# Reshaping a nanobody's interface with MhqR

The surface that this nanobody covered on MhqR, an HTH-type transcriptional regulator from bacteria, was largely helical, with a short loop alongside. It mixed hydrophobic patches with acidic and polar side chains.

Target sequence: MKPRWLTAEEQRTWRAYRDLSLLLEDTLDQQLRHDAGLSHLYYSVLVFLSEAPDRRLRMTDLAEQLKVARSRLTYVIGRMVGEGWVCREGNSGDKRGQLAVLTDVGMAVLENAAPGHAATVRATVFDRLTPEQVHAFGEACETILAGLTDPDGPITNPPWRR

Starting nanobody: QWQLVESGGGLVQAGGSLRLSCTASGFSIFGFTLAWYRQTAGNEREWVAFIRLLGGKYYAKSVKGRFTISRDNAKNTVYLQMNSLKPEDTAVYYCATKEGFYSYPNPTHWGQGTPVTVSS

Backbone model:
């Protein structure tokens, strides 16, 4: 059976999106490192914990939400504990039951970093788009994301996981 | 302007069930974390459950196994199904969301609350 290849327009759009995602991630990471001394991953940890109840999440849940390997999250949290931004709170049981807890210091770090980060997102993305483009972009992203989060969809059971 | 409106509260006997609804207007819930909190008189609001777009559903220990959070993006609504209710579940229930750190200071938006009374 022949695969259905991307059309010429679809191929151009896909390459633009892929390059956009790489360059935007790099730009946001560089901005945060320069302005706040944070990687984008560290910033994301602070955001997720700040939005969690009582500013804490199980390490397993945090890794799942960030889509990072458990070992990478353990390293990152260890570094952030060393800075005083996060602490660990033990539950009975193994390390996977431990909570990562956002400290008042970590919350202040997040609050100080957020305005410059938001300004960078605005400058690199939204200030460059018309209202119609923002709407169309949002619709496309939501449509694709709905597919990625459908438990019965092709993305949740892709060929490389068979 | 972002609004959250809860409904479905009321009086129920212990062991009973209620389904709370929270409908958003002024924004789409699609990309946001939605949470249920509850508050008893003289106490701070406490977390009950939350749901994220990309992931799971999370529950406070006191309600895990009895309460279920869900979302219907098409109706712009989040739900809390409360089963096996106990008198200690008596509270005003609030739904909440944050705007995100792209509109600093990232305020929390609260609904007005819906009271739930569980009689023994």
């Amino acid at each position: 059976m022949k695969p259905r290849w991307l059309t010429a327009e679809e191929q151009r759009t896909w390459r633009a999106y892929r390059d956009l995602s790489l360059l935007l991630e790099d730009t946001l990471d560089q901005q945060l490192r320069h302005d706040a001394g944070l990687s984008h991953l560290y910033y994301s940890v602070l955001v997720f914990l700040s939005e969690a109840p009582d500013r804490r999440l199980r390490m397993t849940d945090l890794a799942e939400q960030l889509k990072v390997a458990r070992s990478r999250l353990t390293y990152v949290i260890g570094r952030m504990v060393g800075e005083g931004w996060v602490c660990r709170e033990g539950n009975s049981g193994d390390k996977r039951g431990q909570l990562a807890v956002l400290t008042d210091v970590g919350m202040a770090v997040l609050e100080n970093a957020a305005p410059g980060h938001a300004a960078t997102v605005r400058a690199t993305v939204f200030d460059r788009l018309t209202p119609e483009q923002v709407h169309a972009f949002g619709e496309a992203c939501e449509t694709i994301l709905a597919g990625l989060t459908d438990p019965d969809g092709p993305i949740t059971n892709p060929p490389w996981r068979r | 302007q972002w609004q959250l409106v809860e409904s479905g509260g009321g009086l129920v006997q212990a062991g009973g069930s209620l389904r709370l609804s929270c409908t958003a207007s002024g924004f789409s819930i699609f990309g946001f974390t939605l949470a249920w909190y509850r508050q008893t008189a003289g106490n701070e609001r406490e977390w009950v459950a939350f749901i994220r777009l990309l992931g799971g559903k999370y529950y406070a220990k006191s309600v895990k196994g009895r309460f279920t959070i869900s979302r219907d993006n098409a109706k712009n609504t989040v739900y809390l199904q409360m089963n096996s209710l106990k008198p200690e579940d008596t509270a005003v229930y609030y739904c909440a969301t944050k705007e995100g750190f792209y509109s600093y200071p990232n305020p929390t938006h609260w609904g007005q609350g819906t009271p739930v009374t569980v009689s023994s």

All structures and binding outcomes here were computed, and none was measured. Mutations always refer to the binder, and numbering is sequential along each chain, not by an antibody scheme.

At the start, binder Phe30 in CDR1 lay against target Glu142, Leu145 and Ala146, while binder Trp47 and Phe50 met target Pro53. CDR2 also reached target Asp61 and Gln65, and CDR3 laid aromatic rings on the helices.

## CDR2 and the surface around target Glu51 and Gln65

The predicted effect of p.Arg52Phe + p.Glu99Gly on binding, judged against the starting design, was an improvement. Binder Arg52 had formed a salt bridge with target Glu51 and a hydrogen bond with Gln65. Phenylalanine gave up both, but extended its packing from target Phe48 and Gln65 to Ala52 and Leu57. Target Glu51 found new partners in binder Thr33 and Phe50, and removing binder Glu99 may have eased charge repulsion. This design became the running best.

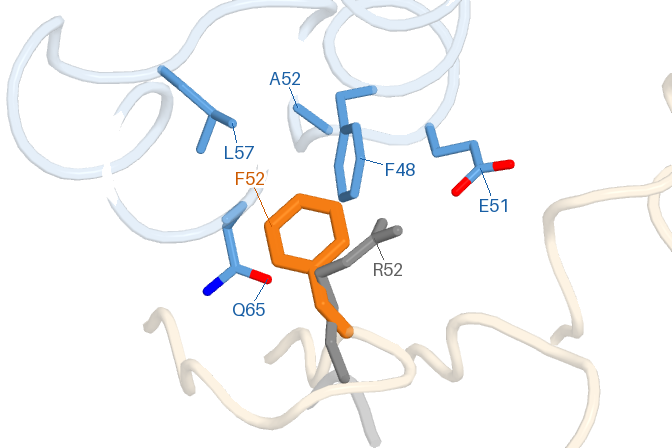
The p.Arg52Phe site with target Phe48, Glu51, Ala52, Leu57 and Gln65, showing the old side chain in gray, the new in orange and target residues in blue. Here and below, any dashes link polar atoms that lie close in one sampled model; the text follows the consensus of the predictions, so the two can differ.

Modelling p.Gly55Thr + p.Tyr58His on the target indicated a probable wash. Binder His58 kept the tyrosine's contact with target Asp61 but lost Leu57, which binder Phe50 picked up, perhaps in compensation. The new threonine only grazed target Gln65. Neither mutation was kept.

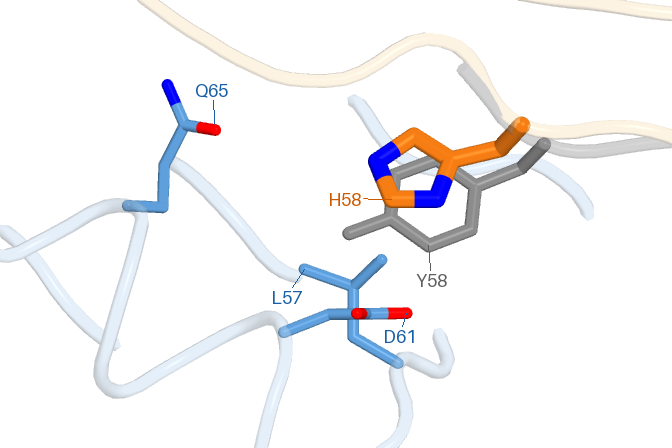
The p.Tyr58His site with target Leu57, Asp61 and Gln65.

The model said p.Leu54Thr + p.Gly56Asp greatly weakened the interface. Binder Asp56 gained a hydrogen bond to target Gln65, while Thr54 lost the leucine's faint contacts with target Leu145 and Thr149. These small changes did not explain so large a drop, but they showed that a new hydrogen bond need not make a better design.

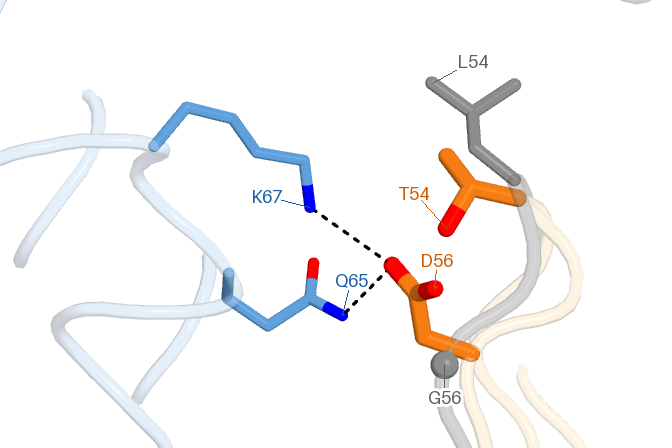
The p.Leu54Thr + p.Gly56Asp sites with target Gln65 and Lys67, the old binder laid onto the new pose.

For p.Phe52Lys + p.Phe101Gln, the model expected binding to fall sharply. Binder Lys52 restored the salt bridge to target Glu51 but abandoned Phe48, Ala52 and Leu57. In CDR3, Phe101 had rested on target Ser50, Met107, Leu110 and Ala114, whereas glutamine reached only Val47. One charge pair apparently could not repay the packing of two rings.

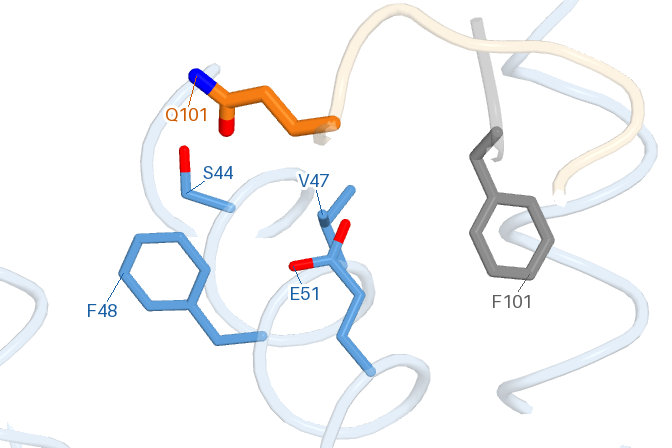
The p.Phe101Gln site with target Ser44, Val47, Phe48 and Glu51, the old binder laid onto the new pose.

## Aromatic contacts along the target's helices and strand

With p.Tyr58Arg + p.Tyr102Phe, the predicted association deteriorated severely. Binder Tyr58 had lain against target Leu57 and Asp61, and binder Tyr102 against target His117, Ala118 and Val121. The variant could not be placed reliably, so there were no new contacts to explain the loss.

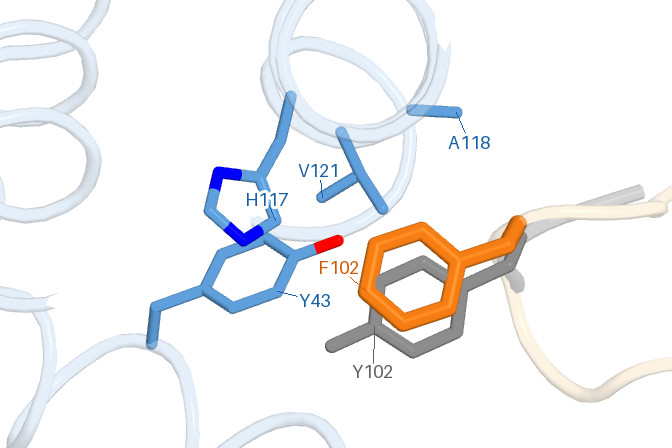
The p.Tyr102Phe site with target Tyr43, His117, Ala118 and Val121.

The computed effect of p.Gly31Leu + p.Tyr102Trp on binding, judged against the running best, was an improvement. In CDR1, Leu31 reached target Glu142, where glycine had made no steady contact. The pose shifted, and binder Trp102 met target Ser44 instead of the tyrosine's patch. Binder Tyr58 gained target Pro53 and a hydrogen bond to the backbone of target Arg58. The benefit may have come from this broader reseating, and both mutations were carried forward.

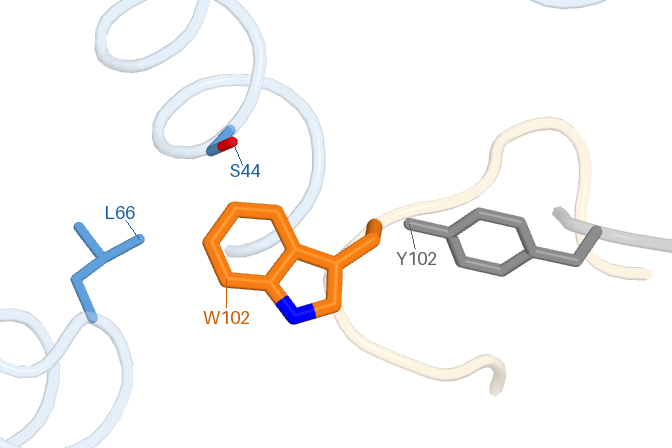
The p.Tyr102Trp site with target Ser44 and Leu66, the old binder laid onto the new pose.

Modelling p.Phe50His + p.Ser103Leu on the target indicated a probable large impairment. Binder His50 held target Pro53 but lost Ala52, and framework Trp47 lost its packing and hydrogen bond with target Asp54. In CDR3, Leu103 gained target Ala118 and Val121, which seemingly did not offset a looser hold on the target loop.

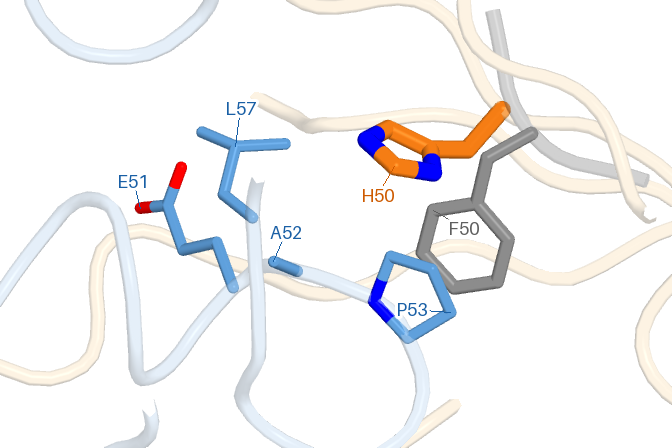
The p.Phe50His site with target Glu51, Ala52, Pro53 and Leu57.

The model said p.Tyr58Asp + p.Phe101Pro left the interface much weaker. Binder Tyr58 had engaged target Pro53, Leu57, Arg58 and Asp61. The short aspartate merely brushed Arg58, and its charge may have suited the nearby Asp61 poorly. Binder position 101, by then on target Phe48 and Gln65, moved to Tyr43 and Val47 as the pose shifted. Hydrogen bonds to target Glu51 and Asp54 also disappeared.

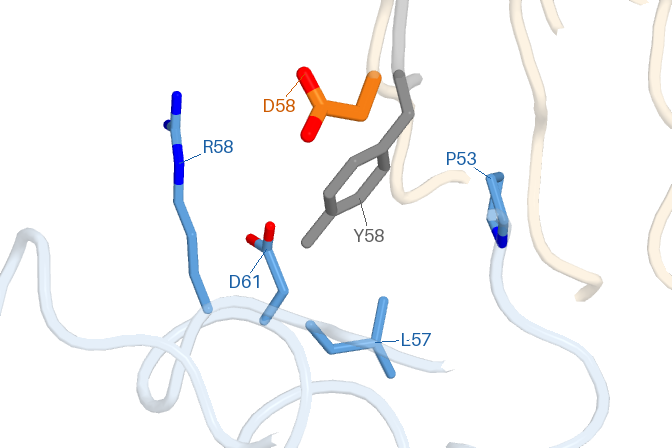
The p.Tyr58Asp site with target Pro53, Leu57, Arg58 and Asp61.

## CDR3 beside target Phe48 and Glu51

For p.Gly99Tyr + p.Phe101Thr, the model expected binding to fall steeply. The backbone of binder Gly99 had hydrogen-bonded to target Glu51, which tyrosine scarcely reached. Binder Thr101 lost target Phe48 and Gln65 and found no steady partner. The pose moved, also separating binder Phe30 from target Leu145 and binder Trp47 from target Asp54.

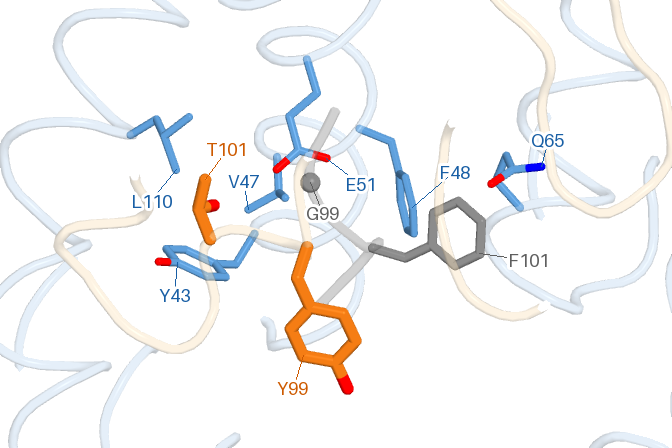
The p.Gly99Tyr + p.Phe101Thr sites with target Tyr43, Val47, Phe48, Glu51, Gln65 and Leu110.

With p.Leu31Gln + p.Gly99Lys, the modelled association deteriorated greatly. The mutations replaced the leucine on target Glu142 and the glycine bonded to target Glu51. Lysine beside a glutamate might look attractive, but no dependable pose emerged. Lack of room at binder position 99 was one possible, unconfirmed cause.

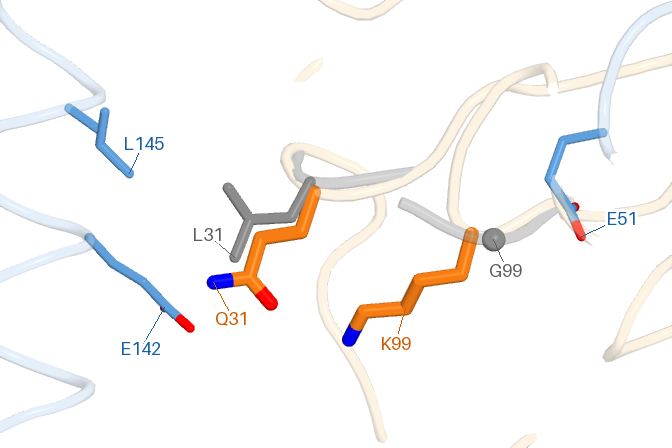
The p.Leu31Gln + p.Gly99Lys sites with target Glu51, Glu142 and Leu145, the variant laid onto the earlier pose.

The predicted effect of p.Gly56Val + p.Phe101Gly on binding was an improvement over the running best. Binder Val56 settled on target Asp61, where glycine had only skimmed Gln65. Binder Gly101 gave up the ring's packing on target Phe48 and Gln65, but neighbouring Trp102 gained target Phe48 and Leu66. Removing one ring may have let another seat better, although the valine's share could not be separated. Both mutations were kept.

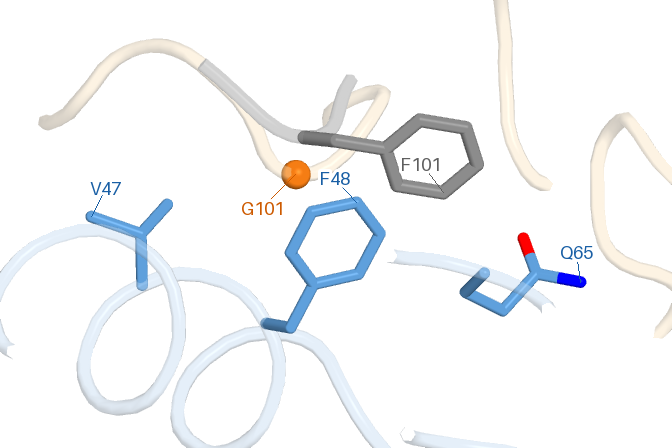
The p.Phe101Gly site with target Val47, Phe48 and Gln65.

## The target's Pro53 loop and the flanking helices

Modelling p.Phe50Trp + p.Gly99Asn on the target indicated a probable impairment. Binder Trp50 spread from target Pro53 onto Glu51 and Ala52, and binder Lys98 gained a salt bridge to target Glu51. However, binder Asn99 lost the backbone hydrogen bond to that glutamate, which may have mattered more than the additions.

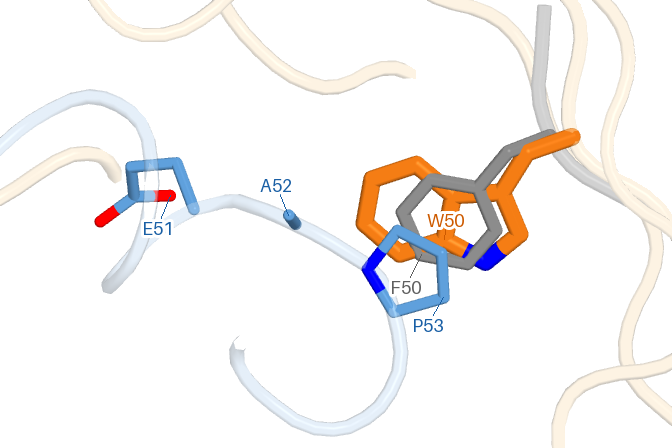
The p.Phe50Trp site with target Glu51, Ala52 and Pro53.

The model said p.Phe30Arg + p.Tyr104Lys weakened the interface. Binder Phe30 had covered target Glu142, Leu145 and Ala146, and binder Tyr104 had covered target Val47, Met107, Leu110, Glu111 and Ala114. Neither charged replacement made a lasting contact. Although each patch contained a glutamate, both appeared to favor a ring over a flexible positive side chain.

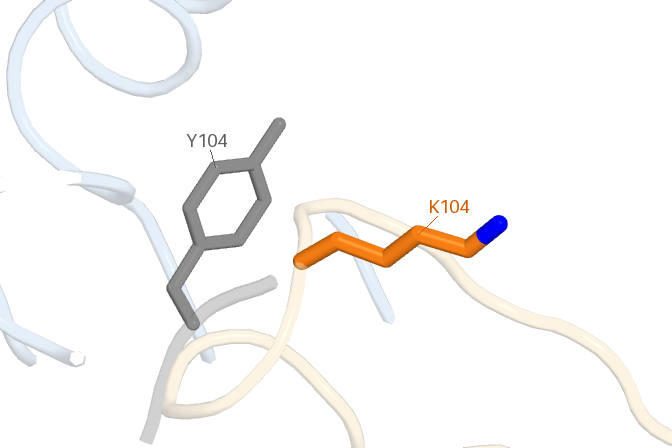
The p.Tyr104Lys site, the old binder laid onto the new pose, with no target residue close enough to draw.

For p.Phe30Trp + p.Leu54Phe, the model expected binding to hold. Binder Trp30 covered the same residues as phenylalanine, suggesting room for a larger ring. Binder Phe54 added target Glu64 and Lys67 to the leucine's Gln65 contact, with no evident net benefit. The running best stayed unchanged.

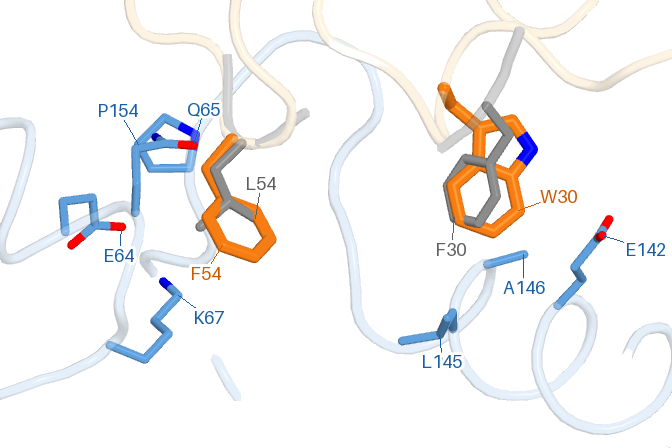
The p.Phe30Trp + p.Leu54Phe sites with target Glu64, Gln65, Lys67, Glu142, Leu145 and Ala146.

With p.Phe50Trp + p.Tyr104Ser, the predicted association deteriorated. Binder Trp50 again widened its contact around target Pro53, but the small serine lost the tyrosine's entire helical patch. Binder Trp102 also left target Phe48 and Leu66, and binder Gly99 lost its bond to target Glu51. These losses probably outweighed new hydrogen bonds to target Tyr43, Glu51 and Glu142.

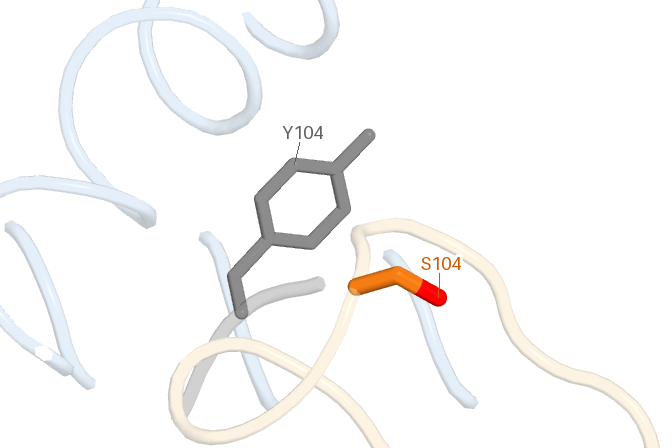
The p.Tyr104Ser site, the old binder laid onto the new pose, with no target residue close enough to draw.

The computed effect of p.Phe50Ile + p.Gly101Ala on binding, judged against the running best, was a reduction. Binder Ile50 still met target Pro53, and binder Ala101 firmed up glycine's glancing contact with target Phe48. The contacts offered no clear explanation.

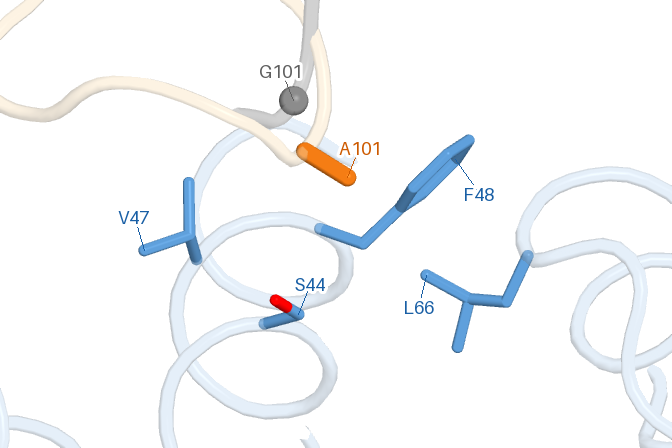
The p.Gly101Ala site with target Ser44, Val47, Phe48 and Leu66.

## The interface as a whole

The best design carried p.Gly31Leu + p.Arg52Phe + p.Gly56Val + p.Glu99Gly + p.Phe101Gly + p.Tyr102Trp. It was predicted to bind far better than the start, with a confidently modelled interface.

Final nanobody: QWQLVESGGGLVQAGGSLRLSCTASGFSIFLFTLAWYRQTAGNEREWVAFIFLLGVKYYAKSVKGRFTISRDNAKNTVYLQMNSLKPEDTAVYYCATKGGGWSYPNPTHWGQGTPVTVSS

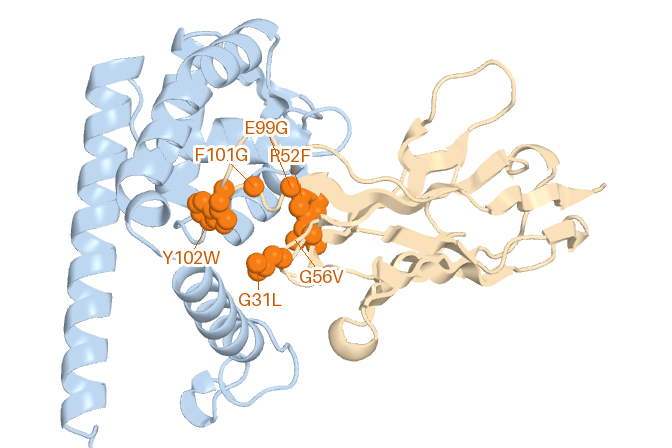
The final complex, with the target in pale blue, the binder in pale orange and side chains that differ from the start as orange spheres.

Because mutations came in pairs, preferences at single positions remained inferences. Around target Pro53 and Leu57, the predictions favored an aromatic cluster of binder Trp47, Phe50, Phe52 and Tyr58, with hydrogen bonds to target Asp54, Asp61 and the Arg58 backbone. On the helices, they favored phenylalanine or tryptophan at binder position 30 against target Leu145, binder Trp102 against target Phe48 and Leu66, and binder Tyr104 on the patch around target Leu110. Binder Leu31, Leu54 and Val56 supplied aliphatic packing. Glycine suited binder position 99, whose backbone met target Glu51, and position 101 once Trp102 was present.

The predictions disfavored designs that traded the anchoring rings for charged or small polar residues, replaced binder Phe50, or put a side chain at binder position 99. Despite the target's acidic residues, they favored preserving broad hydrophobic packing over gaining a salt bridge at its expense.